Biochemist: The target is the EthD domain-containing protein from Hypocreales, possibly one domain of it: MATVMVLYPKTTGGLSFDMRYYVSNHMPLVVKIWGPLGLESWEVLSFDNNPDPRYYACSIFKFADTAQAEQSLAVPEASTLFEDVPNFTNITPTVILGKVTGSWSKA

The starting binder is a nanobody: QVQLVESGGGLAKPGGSLRLSCVATGTPSGSYIEGWYRQAPGKDRELVAEIMNRDGTKYADSVKGRFTISRDDAKNAVYLQMSDLKSEDTAVYYCNIRLFHRGRFTVRSDIYWGQGTRVTVSS

Predicted structure:
Amino acid sequence: MATVMVLYPKTTGGLSFDMRYYVSNHMPLVVKIWGPLGLESWEVLSFDNNPDPRYYACSIFKFADTAQAEQSLAVPEASTLFEDVPNFTNITPTVILGKVTGSWSKA
Amino acid sequence: QVQLVESGGGLAKPGGSLRLSCVATGTPSGSYIEGWYRQAPGKDRELVAEIMNRDGTKYADSVKGRFTISRDDAKNAVYLQMSDLKSEDTAVYYCNIRLFHRGRFTVRSDIYWGQGTRVTVSS
């Protein structure tokens, strides 16, 4: 299992983030491109009611393994996802990939 | 080399109007966000208005209904029409372009700023 986190850091001067577009328009595009490559789930986190000084929002993407996550991030078709960013935000995201070394799920 | 040149700042009276212009040269093809920011003395630079890559516009609450951002792609120019000016609008106004492009595993952006044009609103 591997997790990709996409973090939207707060910027000085002003931030613009269209959460409705991100969830309703961007995420289906992510599923279209990364779904065939091993994406198993996505979640979007908003911090509006519990502000974090460093981040405005975050998305979490789960993949079957690190190789599939790396492939998904690297494929040419991922350019479509990265080029969509200025359609919903002026924030440059930070992308972090992690290998899952432990987990628990309620059945 | 991306270069941004602002013009149109100056002195205005309350209730007056100014039109700021920003002409860009050297912009490569790609996805852009174009905008206007302002910085008053002792304050942080703040977003005034921006045009998203697909022509969506956003405005700071303090300028909604008074300021209009527009774009002329043929002239590679972005404008800020300012109307009903208030003393609180006194600031240095900066245009910017955010160019988004792909890194290996991420999105990268380059941010280009103009040198600024001063707007003073006083009686």

Where do they meet?

Structural biologist: The site combines a helical stretch of the target, including L73, A74, F82 and P86, with loops at G13 to S16 and T89 to P93, and V95 on a strand. The binder's CDR1 and CDR2 gather around P86 and N90, while CDR3 reaches toward L73 and F82. Numbering is sequential along each chain, with no antibody scheme. All structures and binding outcomes here are predicted, not measured.

Biochemist: Take the binder's N to R at position 53, in CDR2, with S to T at position 109, in CDR3.

Structural biologist: That variant is less likely to bind than the start, by the model. N53 lies against the target's P86 and hydrogen-bonds to N87, and S109 hydrogen-bonds to T92. The variant has no reliable pose. Larger side chains might disturb these short polar links, but either replacement could be responsible.

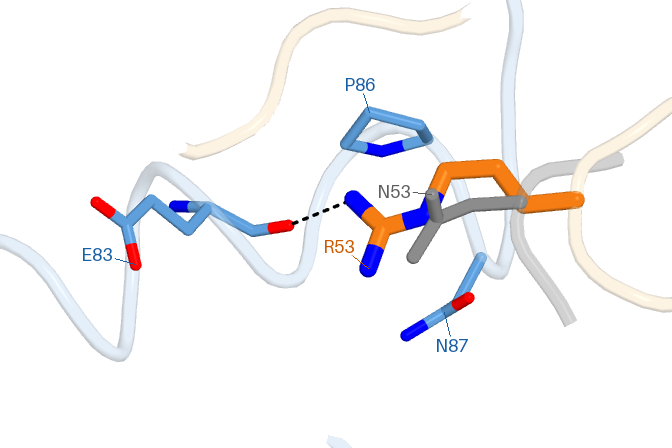
N to R at position 53 near the target's E83, P86 and N87, with the old side chain gray, the new one orange and target residues blue. Only one of the repeated predictions is pictured each time, with dashes for its possible hydrogen bonds; a bond that most other predictions lack is treated as absent in the text.

Biochemist: What about I to M at position 33, in CDR1, with R to N at position 102, in CDR3?

Structural biologist: The model rates it less likely to bind and cannot place it with confidence. I33 rests on the target's P86 and N90. R102 hydrogen-bonds to the target backbone from L73 to P76 and lies along A78, S79 and F82. Asparagine may be too short to span that surface, though methionine's part is unknown.

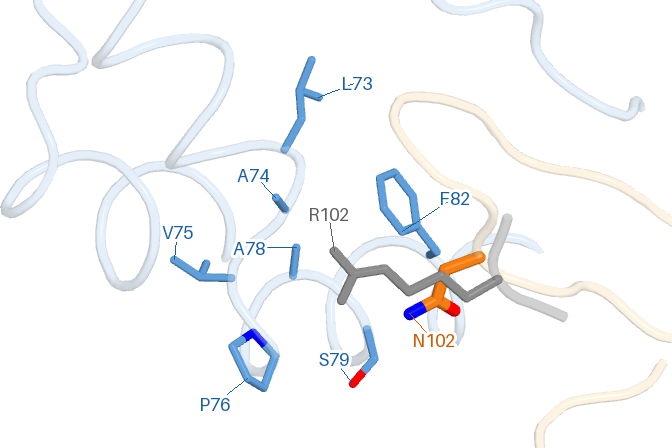
R to N at position 102, beside the target's L73, S79 and F82.

Biochemist: And R to M at position 54 with F to M at position 100?

Structural biologist: Binding is less likely, by the model. In CDR2, R54 touches the target's N87; in CDR3, F100 covers V85, P86 and N90. A charge and an aromatic ring disappear together, and with no dependable pose, I can't say which matters.

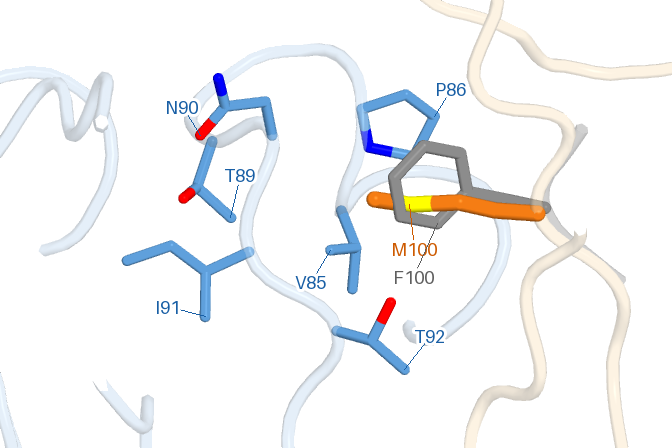
F to M at position 100, near the target's V85, P86 and N90.

Biochemist: Suppose we make R to M at position 102 and T to E at position 106.

Structural biologist: The prediction is that it's less likely to bind, and its placement is uncertain. Methionine cannot make arginine's side-chain hydrogen bonds, and glutamate brings a charge to where T106, in CDR3, meets the target's nonpolar V95. Either could plausibly hurt.

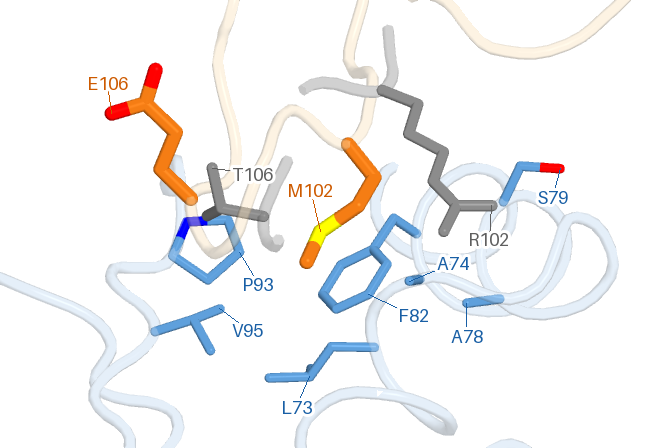
R to M at position 102 and T to E at position 106, with the target's L73, F82 and V95.

Biochemist: How about K to R at position 58, in CDR2, with T to Q at position 106?

Structural biologist: By the model, this one is more likely to bind, and it becomes the best design so far. K58 only grazes the target's S16, whereas R58 lies against S16 and F88 and hydrogen-bonds to the F88 backbone. Q106 keeps the V95 contact and adds a hydrogen bond to its backbone. Both new bonds may help, even as the binder's N53 loses hold of P86 and N87.

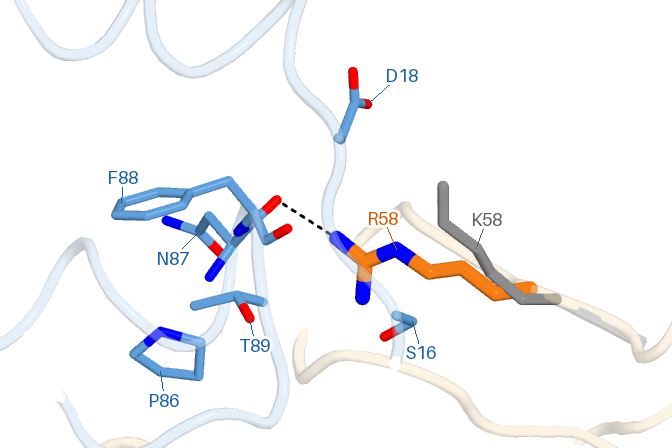
K to R at position 58, near the target's S16 and F88.

Biochemist: On that design, what does I to F at position 33 do?

Structural biologist: It makes binding far less likely in the model, and no trustworthy pose emerges. This replacement comes alone, so the effect is its own. I infer that the space against the target's P86 and N90 fits isoleucine's compact, branched shape better than a broad ring.

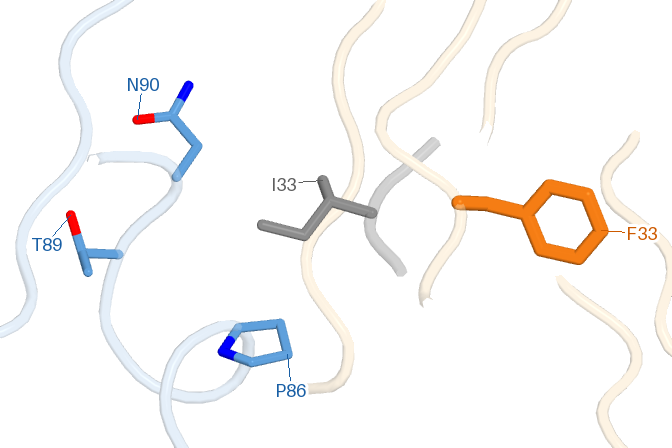
I to F at position 33, beside the target's P86, T89 and N90.

Biochemist: Consider R to A at position 58 with R to W at position 102.

Structural biologist: The model finds it far more likely to bind, so it is now the best design so far, with Q106 retained. W102 keeps a hydrogen bond to the target's L73 backbone and spreads over L73, A78, S79, F82 and V95. A58 gives up S16 and F88 and touches L15. The binder shifts, bringing its M52 onto T89 and N90 and its N53 backbone into a hydrogen bond with that of P86. A broad ring probably suits the largely nonpolar patch under position 102, but I can't separate its contribution from alanine's.

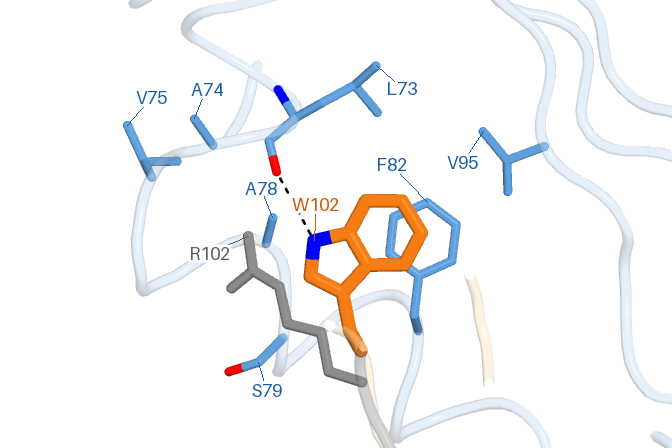
R to W at position 102, among the target's L73, A78, S79, F82 and V95.

Biochemist: With those in place, what about R to Y at position 54?

Structural biologist: This variant is much less likely to bind, by the model. In the best design so far, R54 forms a salt bridge with the target's D18, touches Y21 and hydrogen-bonds to the N87 backbone. The variant cannot be placed reliably. Tyrosine lacks both arginine's charge and its flexibility, and either loss might matter.

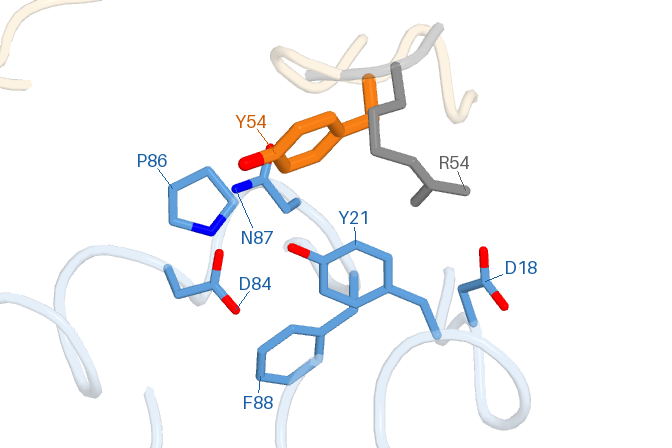
R to Y at position 54, with the variant laid onto the earlier design's pose, near the target's D18, Y21 and N87.

Biochemist: And I to P at position 33 with A to G at position 58?

Structural biologist: Predicted binding becomes far less likely. P33 still meets the target's P86 and N90, but G58 hardly reaches L15, and the binder's S31 and M52 lose P86 and N90 respectively. Proline restricts a backbone and glycine loosens it, so altered loop shapes could be the cause.

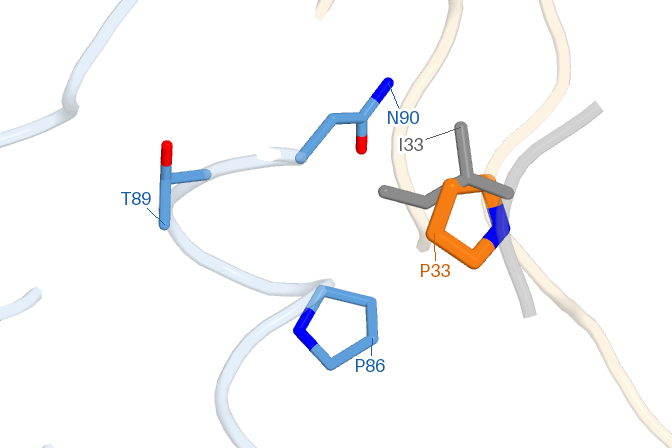
I to P at position 33, against the target's P86, T89 and N90.

Biochemist: What follows from M to K at position 52 and N to D at position 53?

Structural biologist: They leave the design far less likely to bind, by the model, and without a settled pose. M52 lies against the target's S16, T89 and N90, and N53 against P86 and N87. Both replacements bring charges to uncharged partners, and shedding water there may be costly.

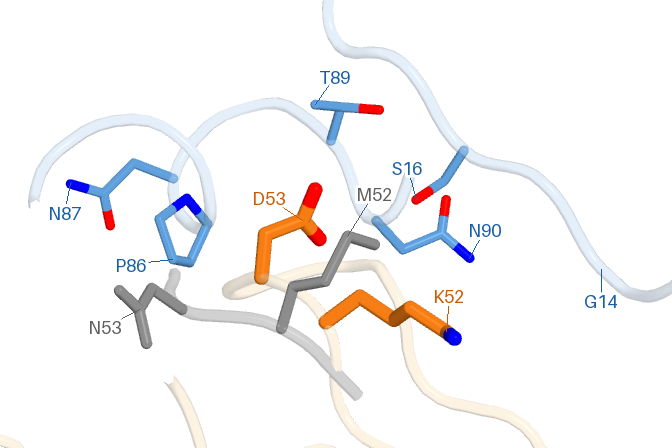
M to K at position 52 and N to D at position 53, near the target's S16, P86, N87 and N90.

Biochemist: Take Y to I at position 32, in CDR1, with F to N at position 105, in CDR3.

Structural biologist: The model makes that far less likely to bind. I32 engages the target's P86, which Y32 only brushes, but the binder's S31 and I33 lose it, and I33 also leaves N90. N105 keeps L73 but lacks phenylalanine's contact with A74. The rearranged CDR1 or the lost nonpolar cover could explain the drop.

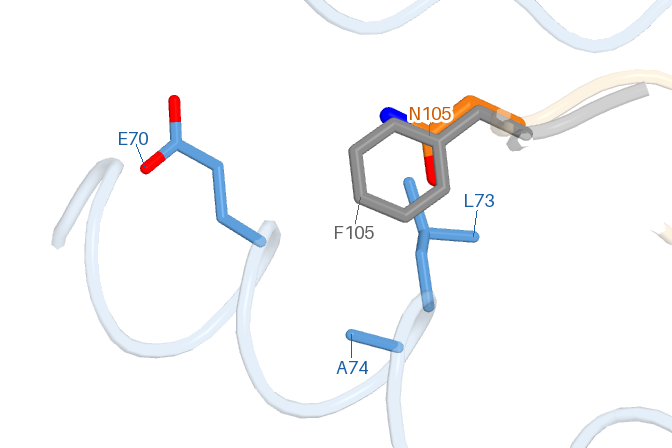
F to N at position 105, beside the target's E70, L73 and A74.

Biochemist: What of R to K at position 98 with F to L at position 100, both in CDR3?

Structural biologist: It's about as likely to bind, by the model, and the best design so far stands. K98 loses arginine's hydrogen bond to the target's N90 backbone. L100 keeps V85 and T92 but lets go of P86. Neither lost contact seems essential.

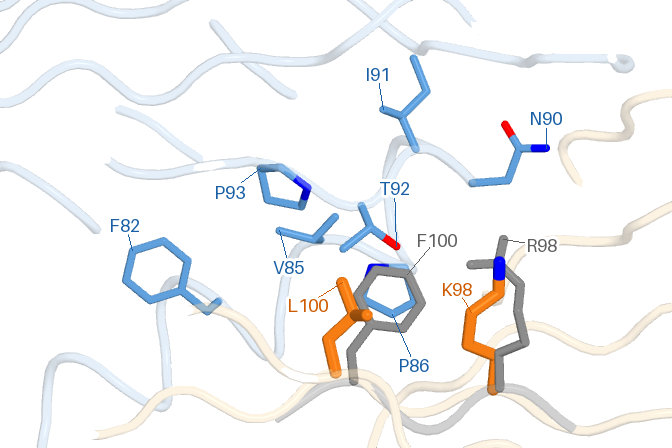
R to K at position 98 and F to L at position 100, near the target's V85, P86, N90 and T92.

Biochemist: How does A to P at position 58 fare with F to W at position 105?

Structural biologist: That pair is far less likely to bind, according to the model, which offers no convincing pose. A58 touches the target's L15, and F105 covers L73 and A74. Proline could strain the end of CDR2, or tryptophan could crowd the helix.

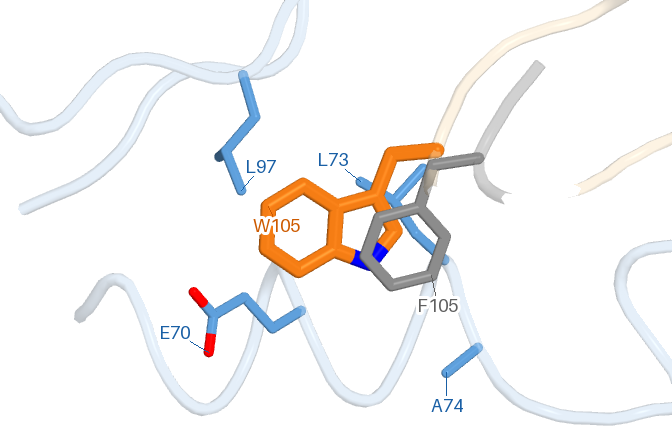
F to W at position 105, near the target's E70, L73 and A74.

Biochemist: And V to M at position 107, in CDR3?

Structural biologist: The predicted likelihood of binding is essentially unchanged, so valine stays. Both side chains meet the target's F82, T92 and P93. This spot seems to accept a longer nonpolar group without rewarding it.

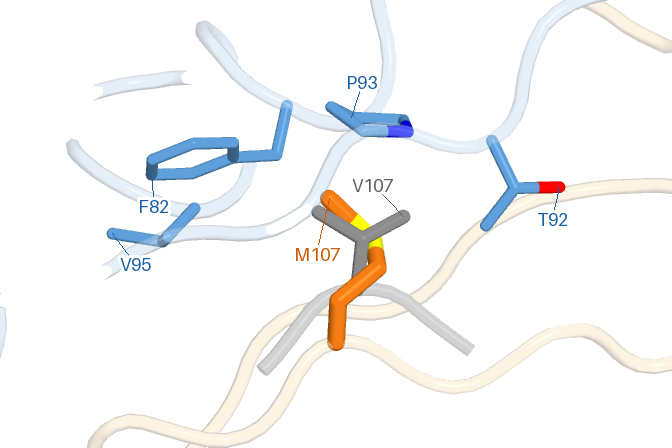
V to M at position 107, against the target's F82, T92 and P93.

Biochemist: What about S to H at position 31, in CDR1, with F to V at position 100?

Structural biologist: By the model it's neither more nor less likely to bind, and it isn't kept. H31 still touches the target's E83 and P86 but loses serine's hydrogen bond to the E83 backbone. V100 retains only P86. The backbone of the binder's W102 gains a hydrogen bond to E83, which may compensate.

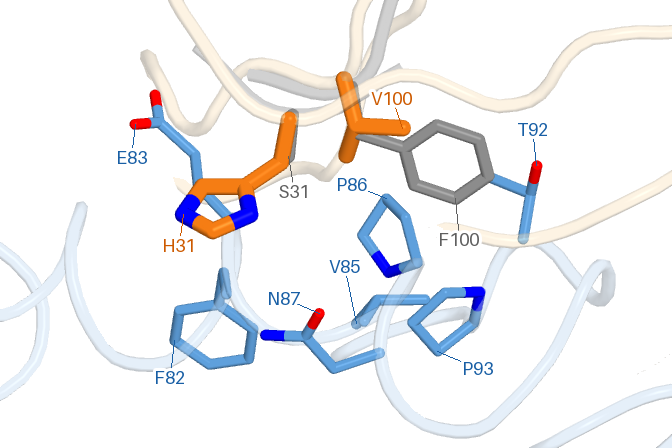
S to H at position 31 and F to V at position 100, near the target's E83, V85 and P86.

Biochemist: Suppose S to G at position 31 comes with R to Y at position 54.

Structural biologist: Binding is far less likely in this prediction. G31 has no lasting target contact, and Y54 touches Y21 and N87 without arginine's salt bridge or hydrogen bond. The binder shifts, taking its I33 off P86 and N90. Tyrosine alone is already predicted to do harm, so glycine needn't be to blame.

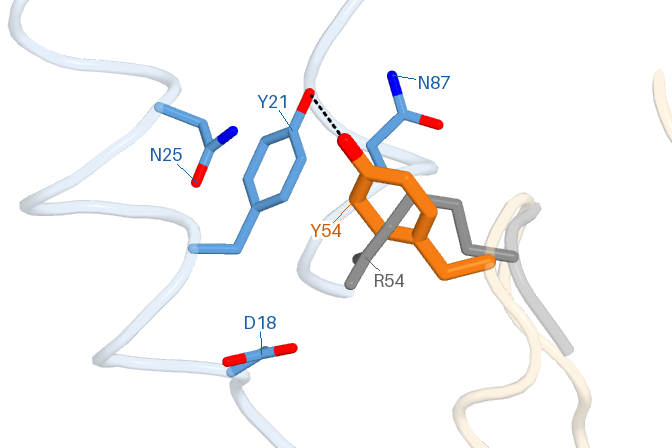
R to Y at position 54, beside the target's D18, Y21 and N87.

Biochemist: And Y to N at position 32 with Y to R at position 59, in CDR2?

Structural biologist: The model calls it much less likely to bind. Position 32 only skims the target's P86 either way, and R59 loses tyrosine's faint contact with G13 and G14. Those contacts don't explain so large a drop; perhaps one of the tyrosines supports the binder's own shape.

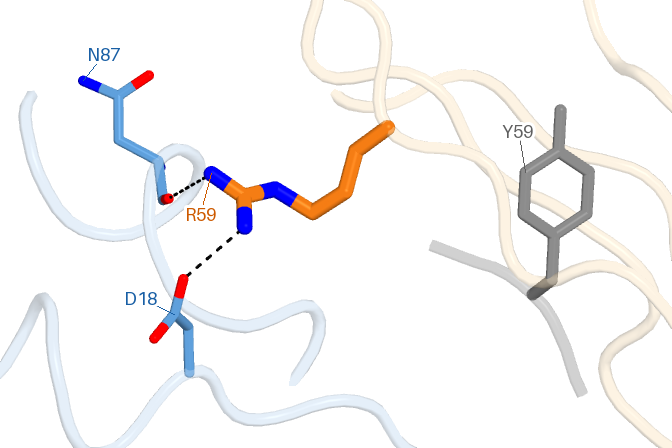
Y to R at position 59, with the old binder laid onto the new pose, showing the target's D18 and N87.

Biochemist: What does N to G at position 53 do?

Structural biologist: It makes the design more likely to bind, by the model, and gives the best design so far. G53 keeps the backbone hydrogen bond with the target's P86 while shedding asparagine's other contacts with P86 and N87. The binder's R54 also loses its salt bridge to D18, so that bridge appears dispensable. Lost contacts don't explain a gain, but glycine may let the loop turn more comfortably against P86.

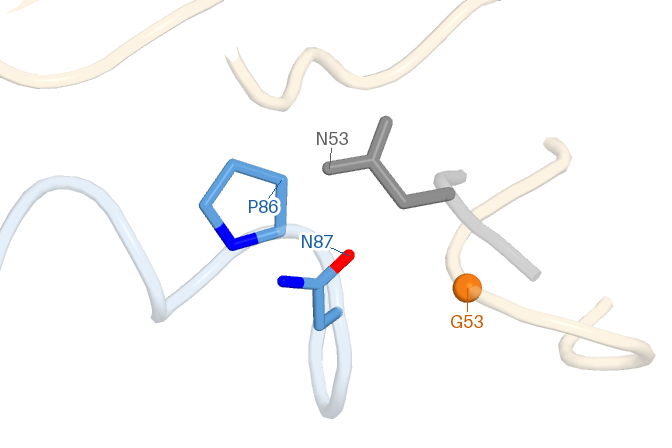
N to G at position 53, beside the target's P86 and N87.

Biochemist: Which design is best overall?

Structural biologist: That one, carrying G53, A58, W102 and Q106. By the model it is far more likely to bind than the start, and its interface is confidently predicted: QVQLVESGGGLAKPGGSLRLSCVATGTPSGSYIEGWYRQAPGKDRELVAEIMGRDGTAYADSVKGRFTISRDDAKNAVYLQMSDLKSEDTAVYYCNIRLFHWGRFQVRSDIYWGQGTRVTVSS

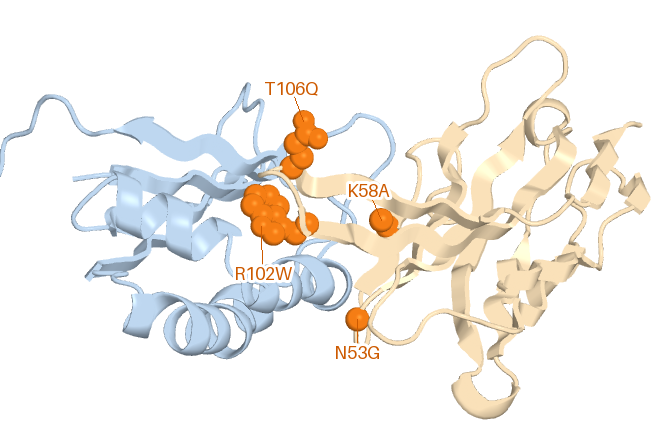
The whole final complex, with the target pale blue, the binder pale orange and the side chains that differ from the start as orange spheres.

Biochemist: So what does this target want from a binder?

Structural biologist: The predictions favor nonpolar cover from CDR3: tryptophan at 102 over the target's L73, F82 and V95, phenylalanine at 105 on L73 and A74, and valine or methionine at 107. Position 100 tolerates smaller nonpolar residues in the pairs tried. Around the target's P86 and N90, they favor a close fit from the binder's I33, M52 and G53, with hydrogen bonds to N90 from E50 and, less critically, R98. Alanine suits position 58 beside L15, though its gain is shared with W102. Q106 is carried along without a clear final contact.

The clearest things to avoid, by the model, are phenylalanine at 33 and tyrosine at 54. Variants with charges at 52 or 53, proline or glycine at 58, or replacements at 32 or 105 are also disfavored, though always with a second change that clouds the cause. Overall, the predictions favor side chains that fit the surface over ones that simply offer more hydrogen bonds.